Editing an antibody Fv against a MoaD/ThiS family protein

The binder covers one face of a helix on a MoaD/ThiS family protein from Pseudomonadota, together with the loop that follows it and a neighbouring aromatic patch. All structures and binding outcomes described here are computed, and none has been measured.

Target sequence: MSGTIELRAFMGLTDVFKERQWTNPTFFPLDQEVTGAELMAQLDIPMARVEVIFINRLAIAADDAVIQPGDRVALVPPGVPGPHRYLLGFKNRKD

Starting Fv: VH: EVQLVESGGGLVQPGGSLRLSCAASGFTSSVNVYHWVRQAPGKGLEWVARINANIGLIRYADSVKGRFTISADTSKNTAYLQMNSLRAEDTAVYYCARLEVRKGYSTNSLAYWGQGTLVTVSS VL: DIQMTQSPSSLSASVGDRVTITCRASQDISDGGVNYLAWYQQKPGKAPKLLIYWADSLESGVPSRFSGSGSGTDFTLTISSLQPEDFATYYCQQSYSTPVTFGQGTKVEIK

Binder residues carry H: for the heavy chain or L: for the light chain and are numbered sequentially along each, not by an antibody scheme. Residues without a prefix belong to the target.

In the starting model, which is the first lead, the heavy chain dominates the interface. H:S30, H:V31, H:N52, H:N54 and H:V101 meet the helix at E38, A41 and Q42. H:I55 lies against W22, F28 and L43, while H:R50 and H:L57 meet D44 in the loop. H:Y105 reaches M47 and D63.

Candidate 1. H:N54→R comes out far behind the starting design in the prediction. The asparagine, in CDR-H2, rests against Q42, whereas the arginine cannot be placed with confidence. A long, charged side chain may not fit where a compact amide does, though there are no reliable new contacts to confirm this. The lead is unchanged.

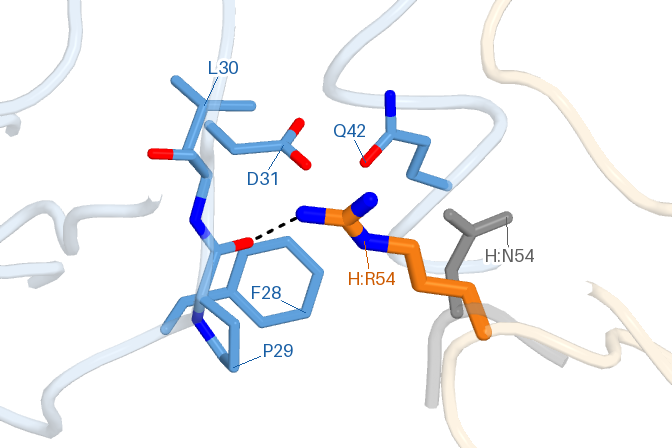
H:N54→R near F28, P29, L30, D31 and Q42, with the old side chain gray, the new one orange and target residues blue. Only one of the repeated predictions is pictured each time, with dashes for its possible hydrogen bonds; the description keeps to bonds found in a majority of the models.

Candidate 2. With H:V31→L, the design falls far behind the current lead. This CDR-H1 valine sits against E38 and A41 on the helix, and the leucine version has no dependable modelled arrangement. Both residues are hydrophobic, so the likely difficulty is shape: leucine is longer and branches farther from the backbone. Valine stays.

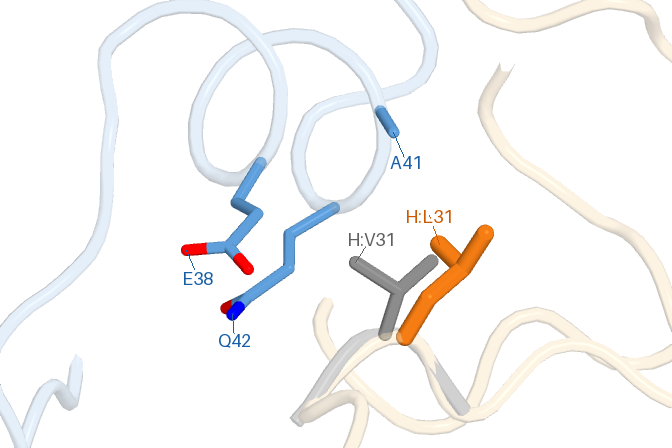
H:V31→L beside target residues E38, A41 and Q42.

Candidate 3. The prediction puts H:V33→F far behind. The original valine, also in CDR-H1, only grazes A41, and with phenylalanine the binding geometry becomes uncertain. A faint contact need not mean spare room, and the ring may crowd either the helix or the binder's own loops. The edit is dropped.

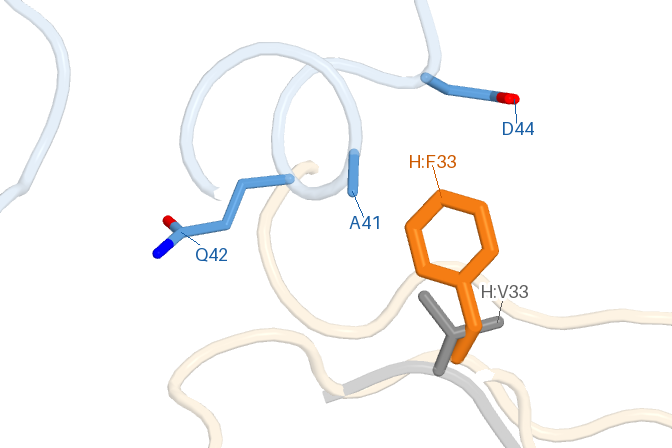
H:V33→F with A41, Q42 and D44 of the target.

Candidate 4. H:R50→S comes out behind the current lead. The CDR-H2 arginine forms a salt bridge with D44, while the model gives no trustworthy placement for serine. A short, neutral side chain cannot supply that charge pairing, which plausibly accounts for the setback. Arginine is retained.

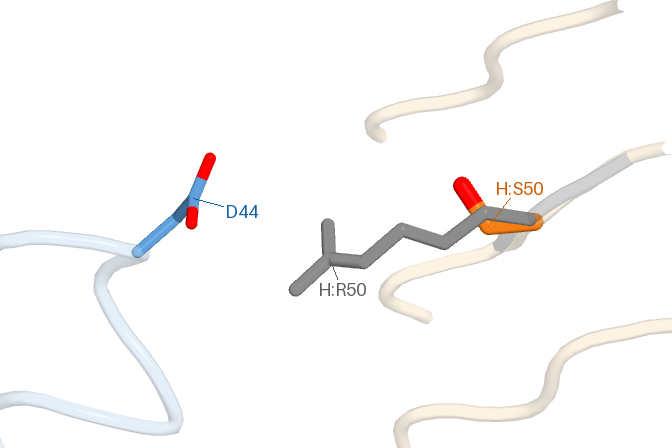
H:R50→S and target residue D44.

Candidate 5. L:G32→V comes out ahead in the prediction. Glycine in CDR-L1 makes only glancing contact with A48, in the helical stretch beyond the D44 loop, and valine settles against it. Elsewhere, H:V101 gains contact with A37. A small hydrophobic side chain suits an alanine's methyl group, so the added packing is a likely source of the gain. This candidate becomes the current lead.

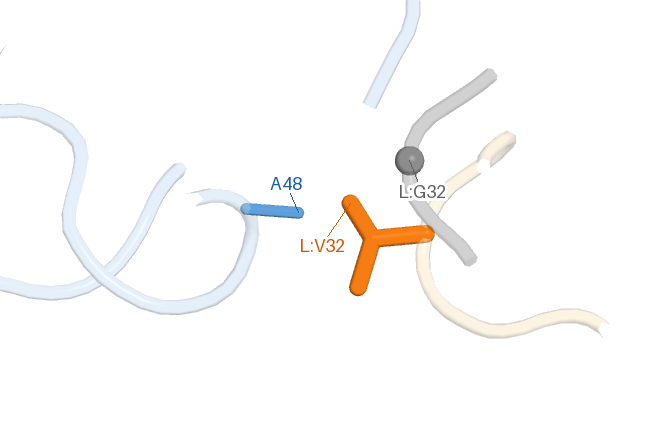
L:G32→V next to target residue A48.

Candidate 6. The pair H:N32→Y/H:N108→Q moves ahead of the current lead. Neither position, in CDR-H1 and CDR-H3 respectively, holds a consistent contact with the target before or after. The contacts therefore do not explain the result, and neither edit can be credited alone. Both are carried forward with L:G32→V.

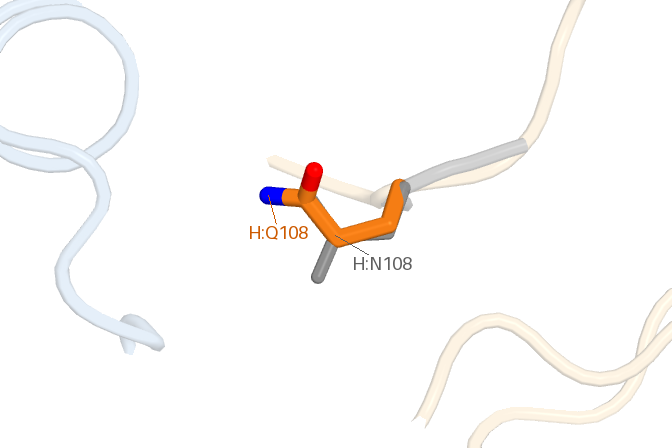
H:N108→Q, with no target residue near enough to be drawn.

Candidate 7. H:L57→S lands behind in the prediction. Leucine in CDR-H2 lies against D44, but serine makes no lasting target contact. A hydrogen bond between H:N52 and D44, present in the current lead, also disappears. The leucine may help hold the aspartate in place for its polar partners, a useful job for a nonpolar residue beside a charge. Leucine stays.

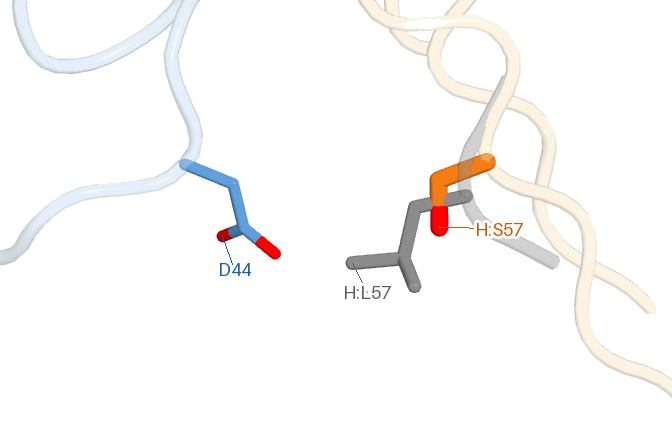
H:L57→S alongside target residue D44.

Candidate 8. H:I55→W leaves the design far behind the current lead. Isoleucine in CDR-H2 fits against the hydrophobic group of W22, F28 and L43. Tryptophan keeps W22 and F28, reaches R20 and hydrogen-bonds to the Q42 backbone. However, it gives up L43, and H:N52 loses its hydrogen bond to the A41 backbone. The large ring appears to make its new contacts at the expense of the loop's seating on the helix. The edit is not kept.

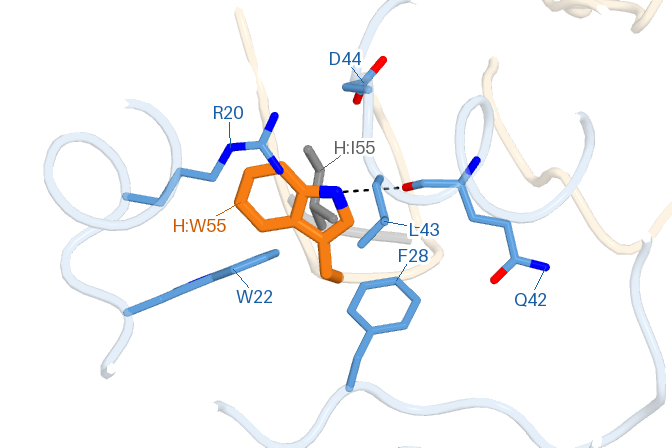
H:I55→W among R20, W22, F28, Q42, L43 and D44.

Candidate 9. Together, H:I55→V/H:L99→D come out behind. Valine still meets W22, F28 and L43. In CDR-H3, leucine brushes A41, while aspartate has no stable target contact. H:V31 loses E38 and H:V101 loses A37 and E38, although H:Y105 regains its contact with M47 and its hydrogen bond to D63. An added negative charge may be unwelcome near a helix bearing E38, but its effect cannot be separated from that of shortening H:I55. Neither edit goes forward.

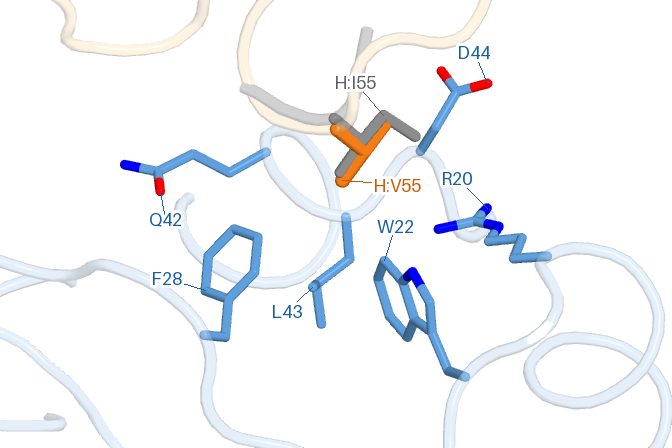
H:I55→V with R20, W22, F28, Q42, L43 and D44.

Candidate 10. The prediction places H:V31→I behind the current lead. Isoleucine preserves valine's contacts with E38 and A41, yet hydrogen bonds from H:S30 to Q42 and from H:N52 to D44 are lost. Taken with the leucine result, this suggests that even one extra carbon here disturbs the fit against the helix. Valine is retained.

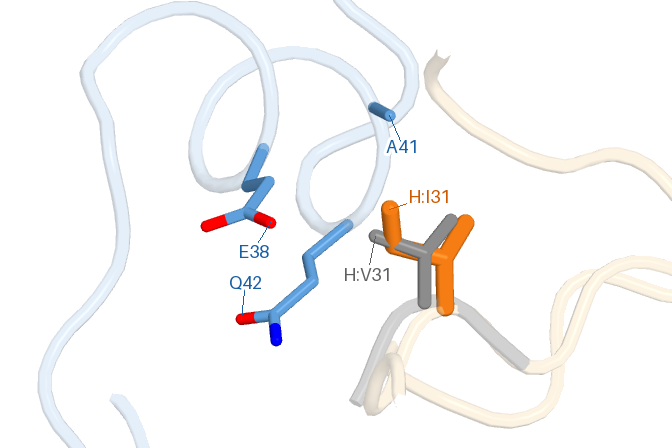
H:V31→I against E38, A41 and Q42.

Candidate 11. L:Y36→A comes out about level with the current lead. The CDR-L1 tyrosine only skims P46 and A48, and alanine has no persistent contact. The ring seems to contribute little to predicted binding. With no clear gain, the lead keeps its tyrosine.

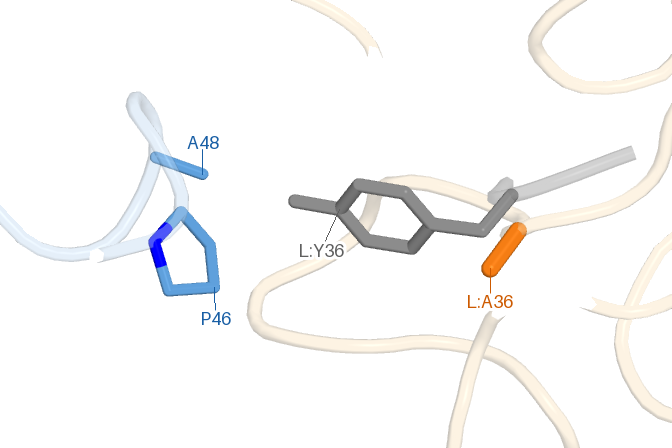
L:Y36→A near target residues P46 and A48.

Candidate 12. H:N54→W falls far behind in the prediction. Asparagine's contact with Q42 gives way to an arrangement the model cannot settle, as it does with arginine. The two replacements differ in chemistry but are both large, which points to limited space at this position. Asparagine stays.

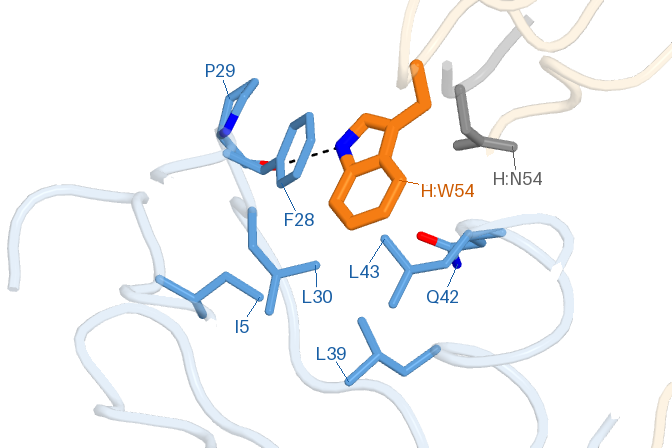
H:N54→W with nearby target residues including F28, L30, L39, Q42 and L43.

Candidate 13. With L:S95→E, the design comes out ahead. Neither serine nor glutamate at this CDR-L3 position engages the target consistently, so the contacts offer no explanation. An indirect effect on loop shape or charge is possible but unconfirmed. The edit joins the current lead.

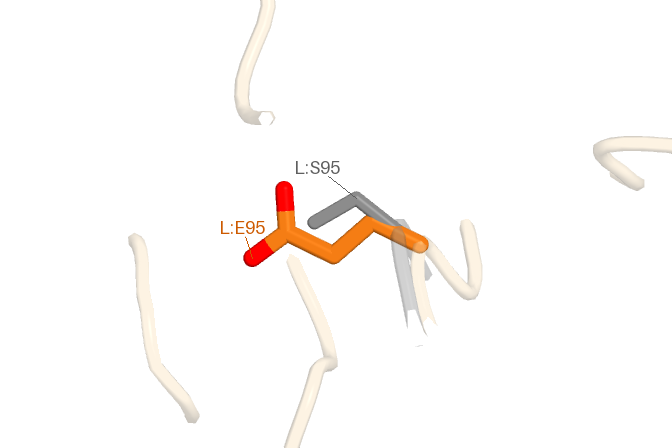
L:S95→E, with no target residue close enough to show.

Candidate 14. H:L99→I is roughly even with the current lead in the prediction. Leucine and isoleucine both make only marginal contact with A41. Their size and hydrophobicity are alike, and the change in branching seems to matter little here. Leucine remains.

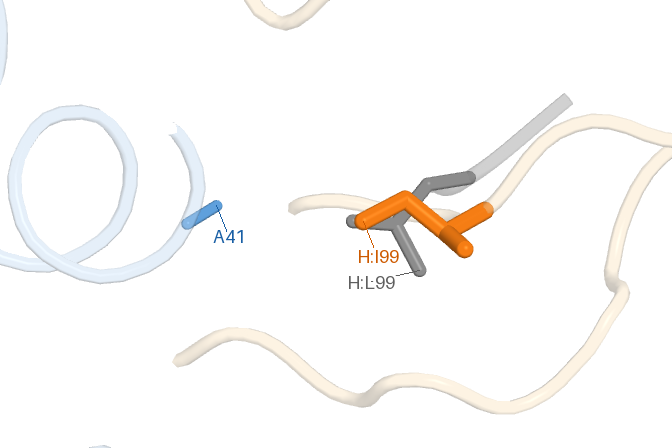
H:L99→I beside target residue A41.

Candidate 15. H:I55→M comes out behind the current lead, in which isoleucine contacts W22, F28, L43 and D44. Methionine keeps W22, F28 and L43 and adds R20 and Q42, but loses D44. Elsewhere, H:S30 gains packing against Q32 and H:N52 against D44. As with tryptophan, a wider reach does not improve predicted binding, perhaps because isoleucine's compact, branched shape matches the patch better. The edit is dropped.

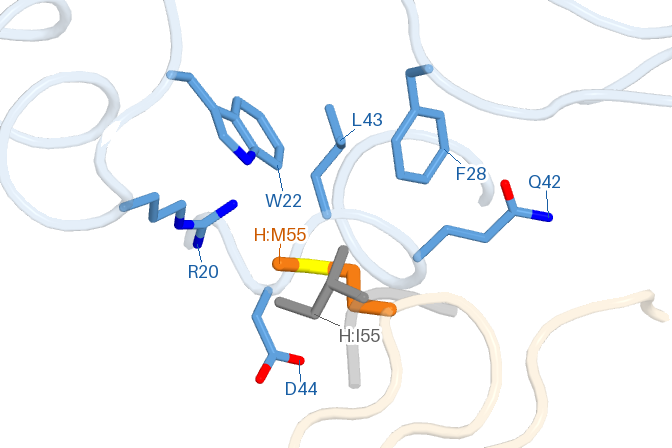
H:I55→M among R20, W22, F28, Q42, L43 and D44.

The best design overall is candidate 13, which carries H:N32→Y/H:N108→Q/L:G32→V/L:S95→E. It comes out far ahead of the start in the prediction, and its interface is modelled with confidence.

Final Fv: VH: EVQLVESGGGLVQPGGSLRLSCAASGFTSSVYVYHWVRQAPGKGLEWVARINANIGLIRYADSVKGRFTISADTSKNTAYLQMNSLRAEDTAVYYCARLEVRKGYSTQSLAYWGQGTLVTVSS VL: DIQMTQSPSSLSASVGDRVTITCRASQDISDVGVNYLAWYQQKPGKAPKLLIYWADSLESGVPSRFSGSGSGTDFTLTISSLQPEDFATYYCQQEYSTPVTFGQGTKVEIK

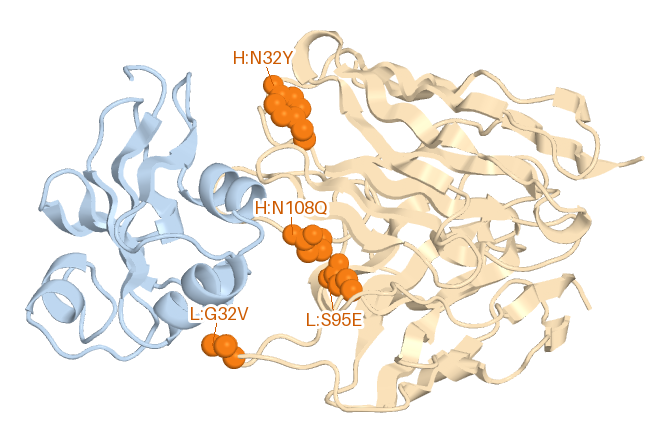
The whole final complex, with the target pale blue, the binder pale orange and side chains that differ from the start as orange spheres.

Against this target, the predictions favor a close fit of compact side chains along the helix from A37 to L43. Valine is preferred at H:31, against E38 and A41, and asparagine at H:54, against Q42. Around them, H:S30 hydrogen-bonds to Q42, and H:N52 to D44 and the backbone of A41 and Q42. H:S29, H:V101 and H:S106 cover the A37 and E38 end, although none of these surrounding positions is tested by an edit. The W22, F28 and L43 patch is best served by isoleucine at H:55, and D44 by the positive charge of H:R50 with the nonpolar H:L57 beside it.

On the light-chain side, the predictions favor a small hydrophobic residue at L:32, where valine joins L:V34 against A48 while L:D31 forms a salt bridge with R49. They also favor L:E95 and the pair H:Y32/H:Q108, for reasons the contacts do not reveal. The changes to avoid are added bulk at H:31, H:33, H:54 or H:55, trimming H:R50 or H:L57 to serine, and combining valine at H:55 with aspartate at H:99. New contacts help predicted binding at the loosely packed site by A48, but not where they come at the cost of the heavy chain's existing fit.